The target is a GLOBIN domain-containing protein from Rhabditida, possibly a single domain of it, and the starting design is a helical minibinder of 93 residues.

Target sequence: MLGQQELQFFFRLPAVIHDERDWRSTLASFKETFSEINMPMKEFNKVTDAFLAAMKKNAGGVSAEQKKEWEALLSKAYDDMKKWGWY

Starting design: PTPEEKAEEEMKEVEKDPEFQQELKDAKEMVDSASPEERERIKKDQKKDAEWMIAFGKEAVKEMEKLGVSEKAPVYMIVQTKKFEAISEVIIN

A model of the two together, with the target as the first chain:
Amino acid sequence: MLGQQELQFFFRLPAVIHDERDWRSTLASFKETFSEINMPMKEFNKVTDAFLAAMKKNAGGVSAEQKKEWEALLSKAYDDMKKWGWY
Amino acid sequence: PTPEEKAEEEMKEVEKDPEFQQELKDAKEMVDSASPEERERIKKDQKKDAEWMIAFGKEAVKEMEKLGVSEKAPVYMIVQTKKFEAISEVIIN
């Protein structure tokens, strides 16, 4: 899908979680976007919460299982970025 | 000014950006170079994706405002949605 490259980072996270190199690179793209718009990385969880809420409304809802999987994925993203000192 | 007004102003500069113009050109070339069957599939898929992604972008802005995210995030999101709309128009039409 052309033209949504900036949102591709969020939607790629499930596909890259098991590949440490691609996982780190994808999260680095998020960090670069935050830097470009001068937004503190500590706002990451609020932004991803907004994206999940938007997905729930737009997709006709996400199942409880899908929501749980996304929350775990994003918790790992937060923890990894904190571990890497990007915070 | 509102985040929408700031995004509209920023979009005027985006339209002048050679990189953005190249993205539009690349999208058109991708469609023009495809077989007739592939072109129809690409246009159909893009139309469906555009409807979803535009609606997603608008809902994301509303949720960012509810959560008190920095005002720069809504502006950024609106600009990205407008860019996507422009690229989608090139692909579909």
């Amino acid at each position: 899908m052309l033209g949504q490259q900036e949102l591709q980072f969020f939607f790629r996270l499930p596909a890259v979680i098991h590949d440490e190199r691609d996982w780190r690179s994808t999260l680095a793209s998020f960090k670069e976007t935050f830097s470009e718009i001068n937004m503190p990385m500590k706002e990451f969880n609020k932004v991803t919460d907004a994206f999940l809420a938007a997905m729930k409304k737009n997709a006709g809802g996400v199942s409880a299982e899908q929501k749980k999987e996304w929350e775990a994925l994003l918790s790992k993203a937060y923890d990894d970025m904190k571990k890497w000192g990007w915070y | 000014p509102t985040p929408e007004e700031k995004a509209e102003e920023e979009m005027k500069e985006v339209e002048k950006d050679p990189e953005f113009q190249q993205e539009l050109k690349d999208a058109k070339e991708m469609v023009d170079s495809a077989s007739p069957e592939e072109r129809e599939r690409i246009k159909k898929d893009q139309k469906k994706d555009a409807e979803w992604m535009i609606a997603f972008g608008k809902e994301a802005v509303k949720e960012m405002e509810k959560l008190g995210v920095s005002e720069k995030a809504p502006v950024y999101m609106i600009v990205q949605t407008k860019k996507f709309e422009a690229i989608s128009e090139v692909i579909i039409n």

The binder sits on the target mainly through helices 3 and 4. On helix 3, W52, M53, F56, A60 and M64 cover a hydrophobic patch that includes the target's L7, F11 and F51. On helix 4, Y76 rests against the target's T33 and I37, while F84, I87 and I91 meet its N-terminus. All structures and binding outcomes here are computational estimates, and none has been measured.

## Round 1

The binder takes A27→I, E59→T, F84→P and I87→P. A27 grazes the target's L2, E59 touches its A54, and F84 and I87 cover its N-terminus. Together, the substitutions sharply lower predicted affinity. No reliable pose emerges. Two prolines probably disrupt helix 4, though neither is tested alone.

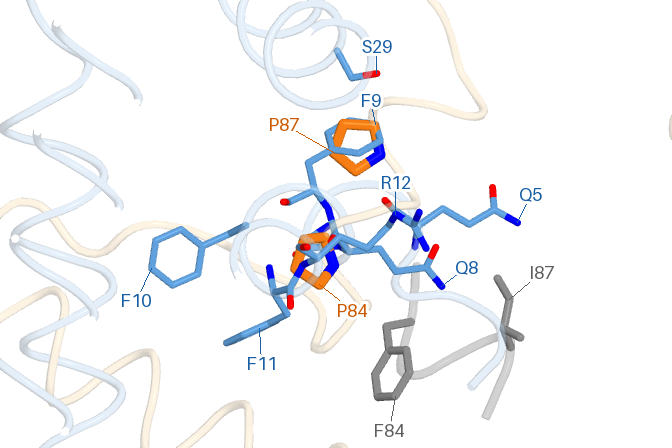
F84→P and I87→P, laid onto the earlier pose near target Q5, L7 and Q8, with old side chains gray, new ones orange and target residues blue. The close-ups each come from a single predicted structure, whose polar contacts are dashed; the text follows the consensus of the predictions, so the two can differ.

## Round 2

Next come A27→V, F56→I, Q80→F and I91→H. The binder's A27 and I91 face target L2, Q80 brushes E6, and F56 spans L7, F11, F51, A54 and M55. The computed consequence is greatly weakened binding, with no dependable pose. Losing the central aromatic ring is one possible cause among several.

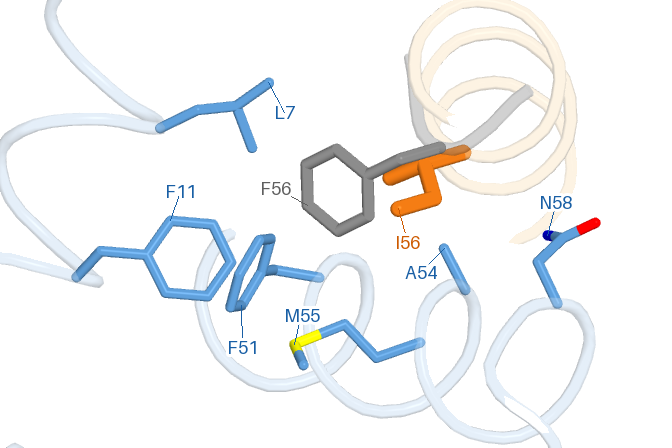
F56→I with target L7, F11, F51, A54 and M55.

## Round 3

A60→W enlarges a helix 3 residue that touches target F51. Applied to the current lead, still the starting design, it is predicted to be binding-neutral and is not kept. The tryptophan reaches target F10, V47, A50 and F51 and hydrogen-bonds to the V47 backbone. Neighboring contacts shift, with binder M64 leaving target F51, so gains and losses may cancel.

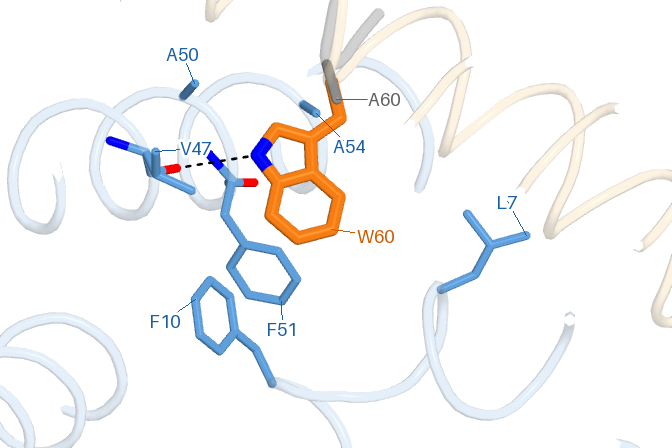
A60→W with target F10, V47, A50 and F51.

## Round 4

A27→G removes a helix 2 methyl group that only skims target L2. Against the current lead, the computed outcome is flat, and alanine stays. Glycine remains just as peripheral, suggesting that this position contributes little.

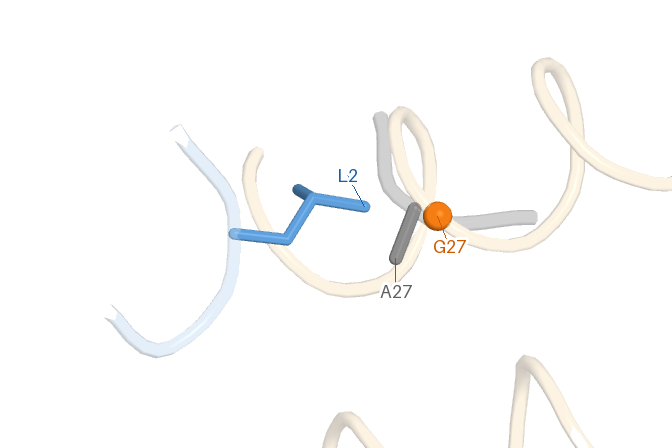
A27→G beside target L2.

## Round 5

D49→I replaces a helix 3 aspartate lying against target M1. This lowers predicted affinity and leaves the pose uncertain. A hydrophobic partner might seem to suit methionine, but the acid may complement the target's nearby N-terminal amino group.

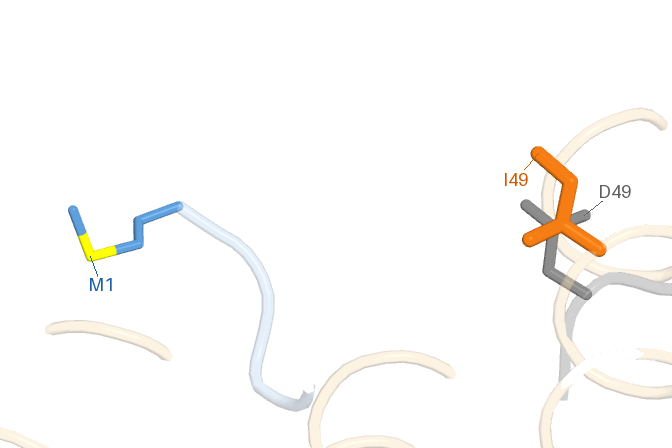
D49→I beside target M1.

## Round 6

Y76→I changes the helix 4 residue touching target E6, T33 and I37. The predicted consequence is much weaker binding, and the binder finds no convincing placement. Short, branched isoleucine probably cannot span the polar and greasy surfaces that tyrosine covers.

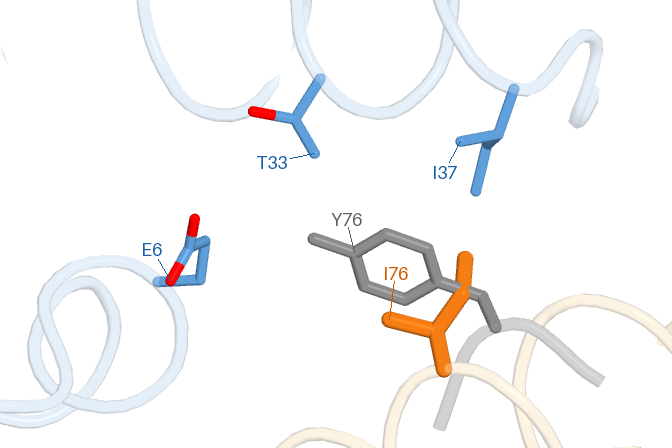
Y76→I with target E6, T33 and I37.

## Round 7

L67→F and A73→Y come together. L67 ends helix 3 against target D49 and A50, while A73, on helix 4, touches only target M39. The pair favors binding in the model and becomes the current lead.

F67 adds target A53. Y73 extends across target F34, I37, M39, V47 and F51 and hydrogen-bonds to E6. It appears to fill a hydrophobic hollow that alanine leaves empty, although the two substitutions' contributions cannot be separated.

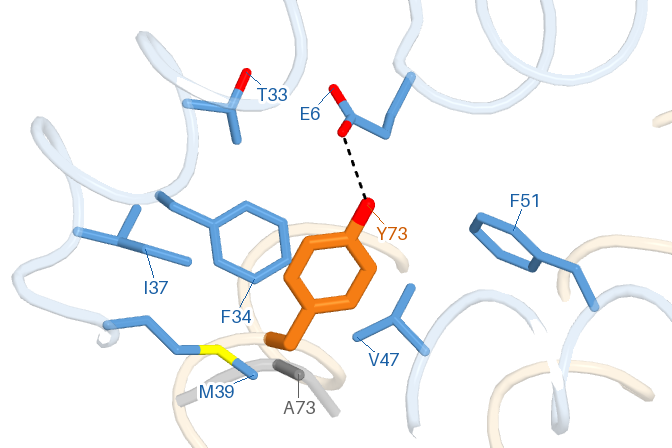
A73→Y with target E6, F34, I37, M39, V47 and F51.

## Round 8

F56→L and Y73→W alter the binder's rings on the target's F11 patch and in its F34–V47 hollow. The computed outcome is strongly negative for binding, without a credible pose. Leucine may cover too little, or tryptophan may fit the hollow poorly.

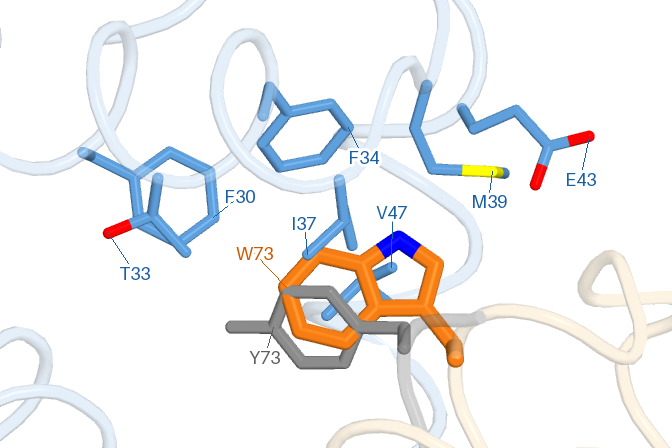
Y73→W with target F30, F34, I37, M39 and V47.

## Round 9

F56→L is now combined with E63→D, Y73→R and Q80→N. Binder F56 and Y73 hold the same hydrophobic sites, E63 forms a salt bridge with target K57, and Q80 grazes target G3 and Q5. Predicted affinity falls steeply, and no pose is well supported. Arginine would bring charge into a greasy hollow and aspartate would shorten the reach to the lysine, but neither effect is isolated.

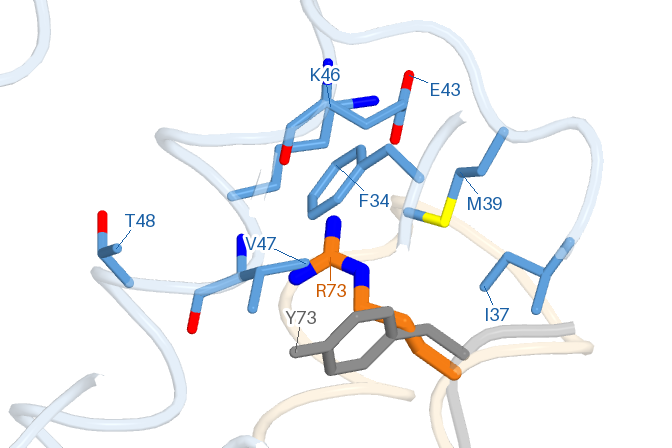
Y73→R, laid onto the earlier pose near target F34, I37, M39 and V47.

## Round 10

F56→L is paired with F84→V. Binder F56 spans the hydrophobic patch, and in the current lead F84 touches target Q5. The expected consequence is greatly weakened binding.

L56 keeps target F11, A54 and M55 but loses L7 and F51, while V84 meets Q4. Binder W52 also lets go of target N58, and Y73 of F51. Every variant lacking F56 fares badly, suggesting that the ring organizes this patch, though it is never replaced alone.

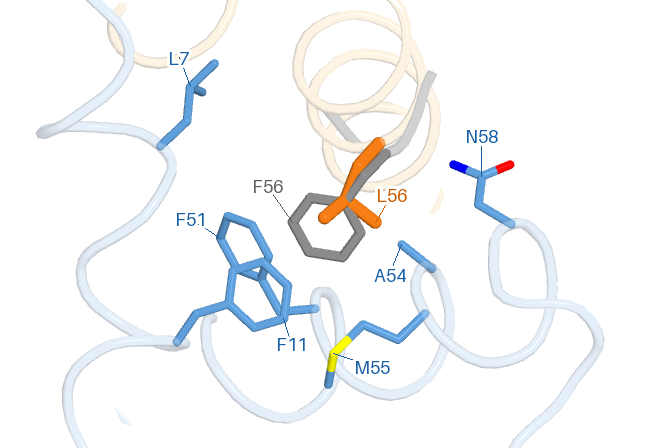
F56→L with target L7, F11, F51, A54 and M55.

## Round 11

F84→L alone replaces the helix 4 ring beside target Q5. Applied to the current lead, it is predicted to favor binding and is carried forward. L84 contacts target M1 and Q4, and binder Q46 and M53 also pick up M1. Leucine seems to let the target's N-terminus settle between helices 3 and 4.

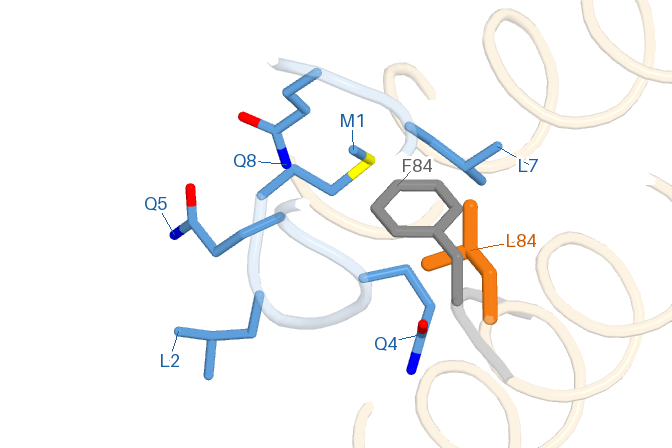
F84→L with target M1, Q4 and Q5.

## Round 12

D49→M and K83→L replace the acid against target M1 and a helix 4 lysine with no consistent target contact. Against the current lead, the computed outcome is negative. M49 only brushes target Q8, and L83 finds no lasting partner. Binder Q46 and M53 lose target M1, consistent with the aspartate helping to position the N-terminus.

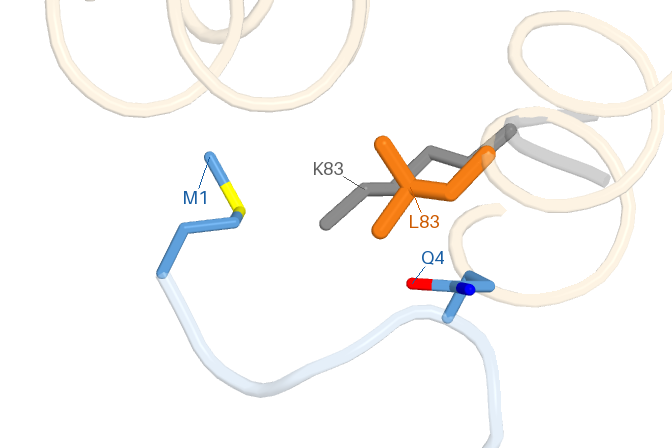
K83→L near target M1 and Q4.

## Round 13

Q80→K changes a helix 4 glutamine now resting on target L7. It lowers predicted affinity. The lysine forms a salt bridge with target E6 but leaves L7. The new charge pair apparently does not repay the lost packing, perhaps because charges are costly to take out of water.

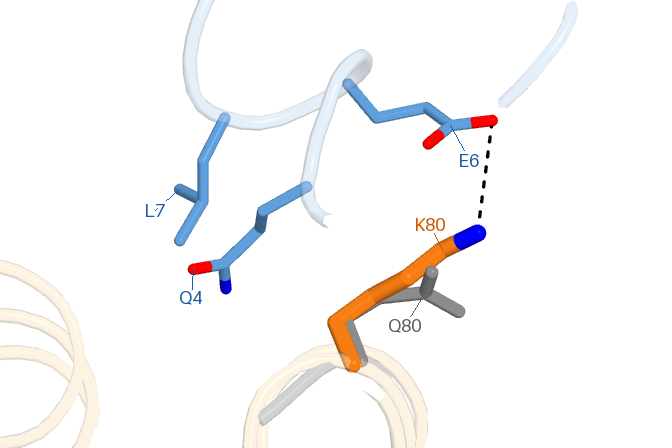
Q80→K with target Q4, E6 and L7.

## Round 14

The binder takes A55→Y, E63→M, K72→S and L84→H. A55 skims target N58, E63 pairs with K57, K72 touches I37 and hydrogen-bonds to the N38 backbone, and L84 meets M1 and Q4. The modelled consequence is much weaker binding, with the pose unresolved. Removing the salt bridge and disturbing both ends of helix 4 could all contribute.

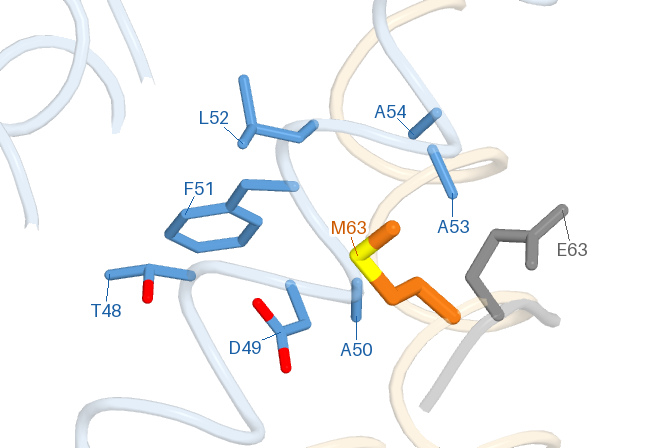
E63→M, laid onto the earlier pose near target A50, A53 and A54.

## Round 15

M30→L, A50→S, A55→S and E59→Q arrive together. Binder M30 touches target L2, A50 and A55 graze target M1 and N58 respectively, and E59 lies on A54 and forms a salt bridge with K57. The set favors binding in the prediction and becomes the current lead.

L30 and S50 keep their predecessors' contacts. S55 hydrogen-bonds to target N58, and binder W52 regains packing there and hydrogen-bonds to the target's A59 backbone. Q59 still touches target A54 and K57, without the salt bridge. Better hydrogen bonding along this loop may explain the gain, but no substitution is isolated.

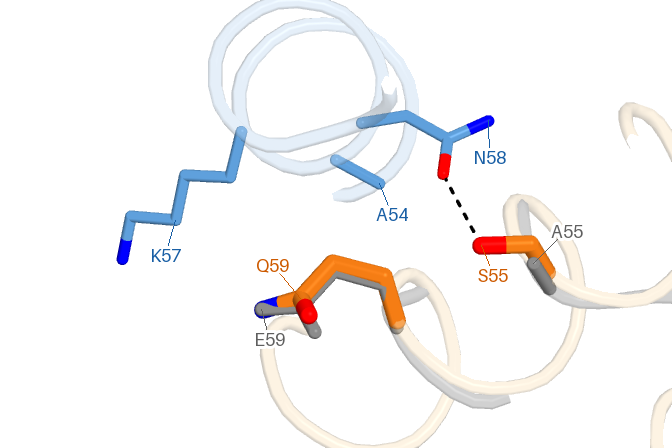
E59→Q and A55→S with target A54, K57 and N58.

## Round 16

D49→K and K83→H change binder residues touching target M1 and Q4, respectively. Against the current lead, the computed outcome is negative. K49 still meets target M1, but H83 scarcely reaches Q4, and binder Q46 and L84 lose target L2 and L7. Removing the acid may again unsettle the N-terminus, though histidine could share the cost.

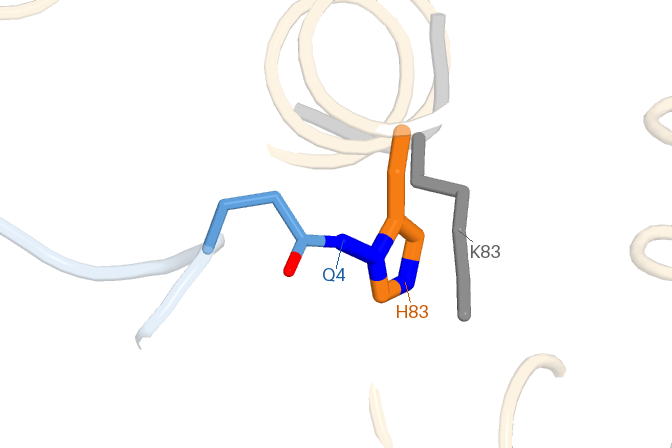
K83→H beside target Q4.

## What the target wants

The best design comes from round 15 and carries M30→L, A50→S, A55→S, E59→Q, L67→F, A73→Y and F84→L. It is predicted to bind far better than the start, with a confidently modelled interface.

Final design: PTPEEKAEEEMKEVEKDPEFQQELKDAKELVDSASPEERERIKKDQKKDSEWMISFGKQAVKEMEKFGVSEKYPVYMIVQTKKLEAISEVIIN

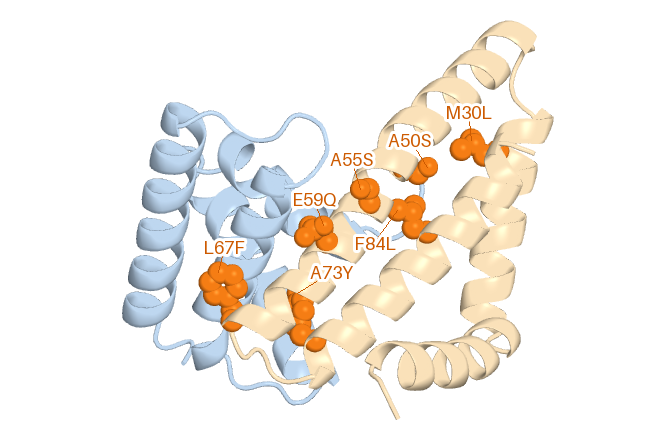
The final complex, with the target pale blue, the binder pale orange and side chains that differ from the start as orange spheres.

The predictions favor an aromatic center on the binder: W52 and F56 over target F11, Y73 in the hollow lined by target F34, I37, M39, V47 and F51, and Y76 against target T33 and I37. F67 extends that surface over target A50 and A53. At the target's N-terminus, they favor leucine at binder position 84, aspartate at 49 and glutamine rather than lysine at 80. Along the opposite edge, the favored design uses S55 to hydrogen-bond to target N58 and E63 to pair with target K57.

The predictions argue against trading binder Y76 for isoleucine and, with less certainty because other substitutions accompany them, against shrinking F56, putting tryptophan or arginine at 73, or placing prolines in helix 4. Added bulk at binder position 60 brings no computed gain, and a new salt bridge is not necessarily worth the packing it displaces.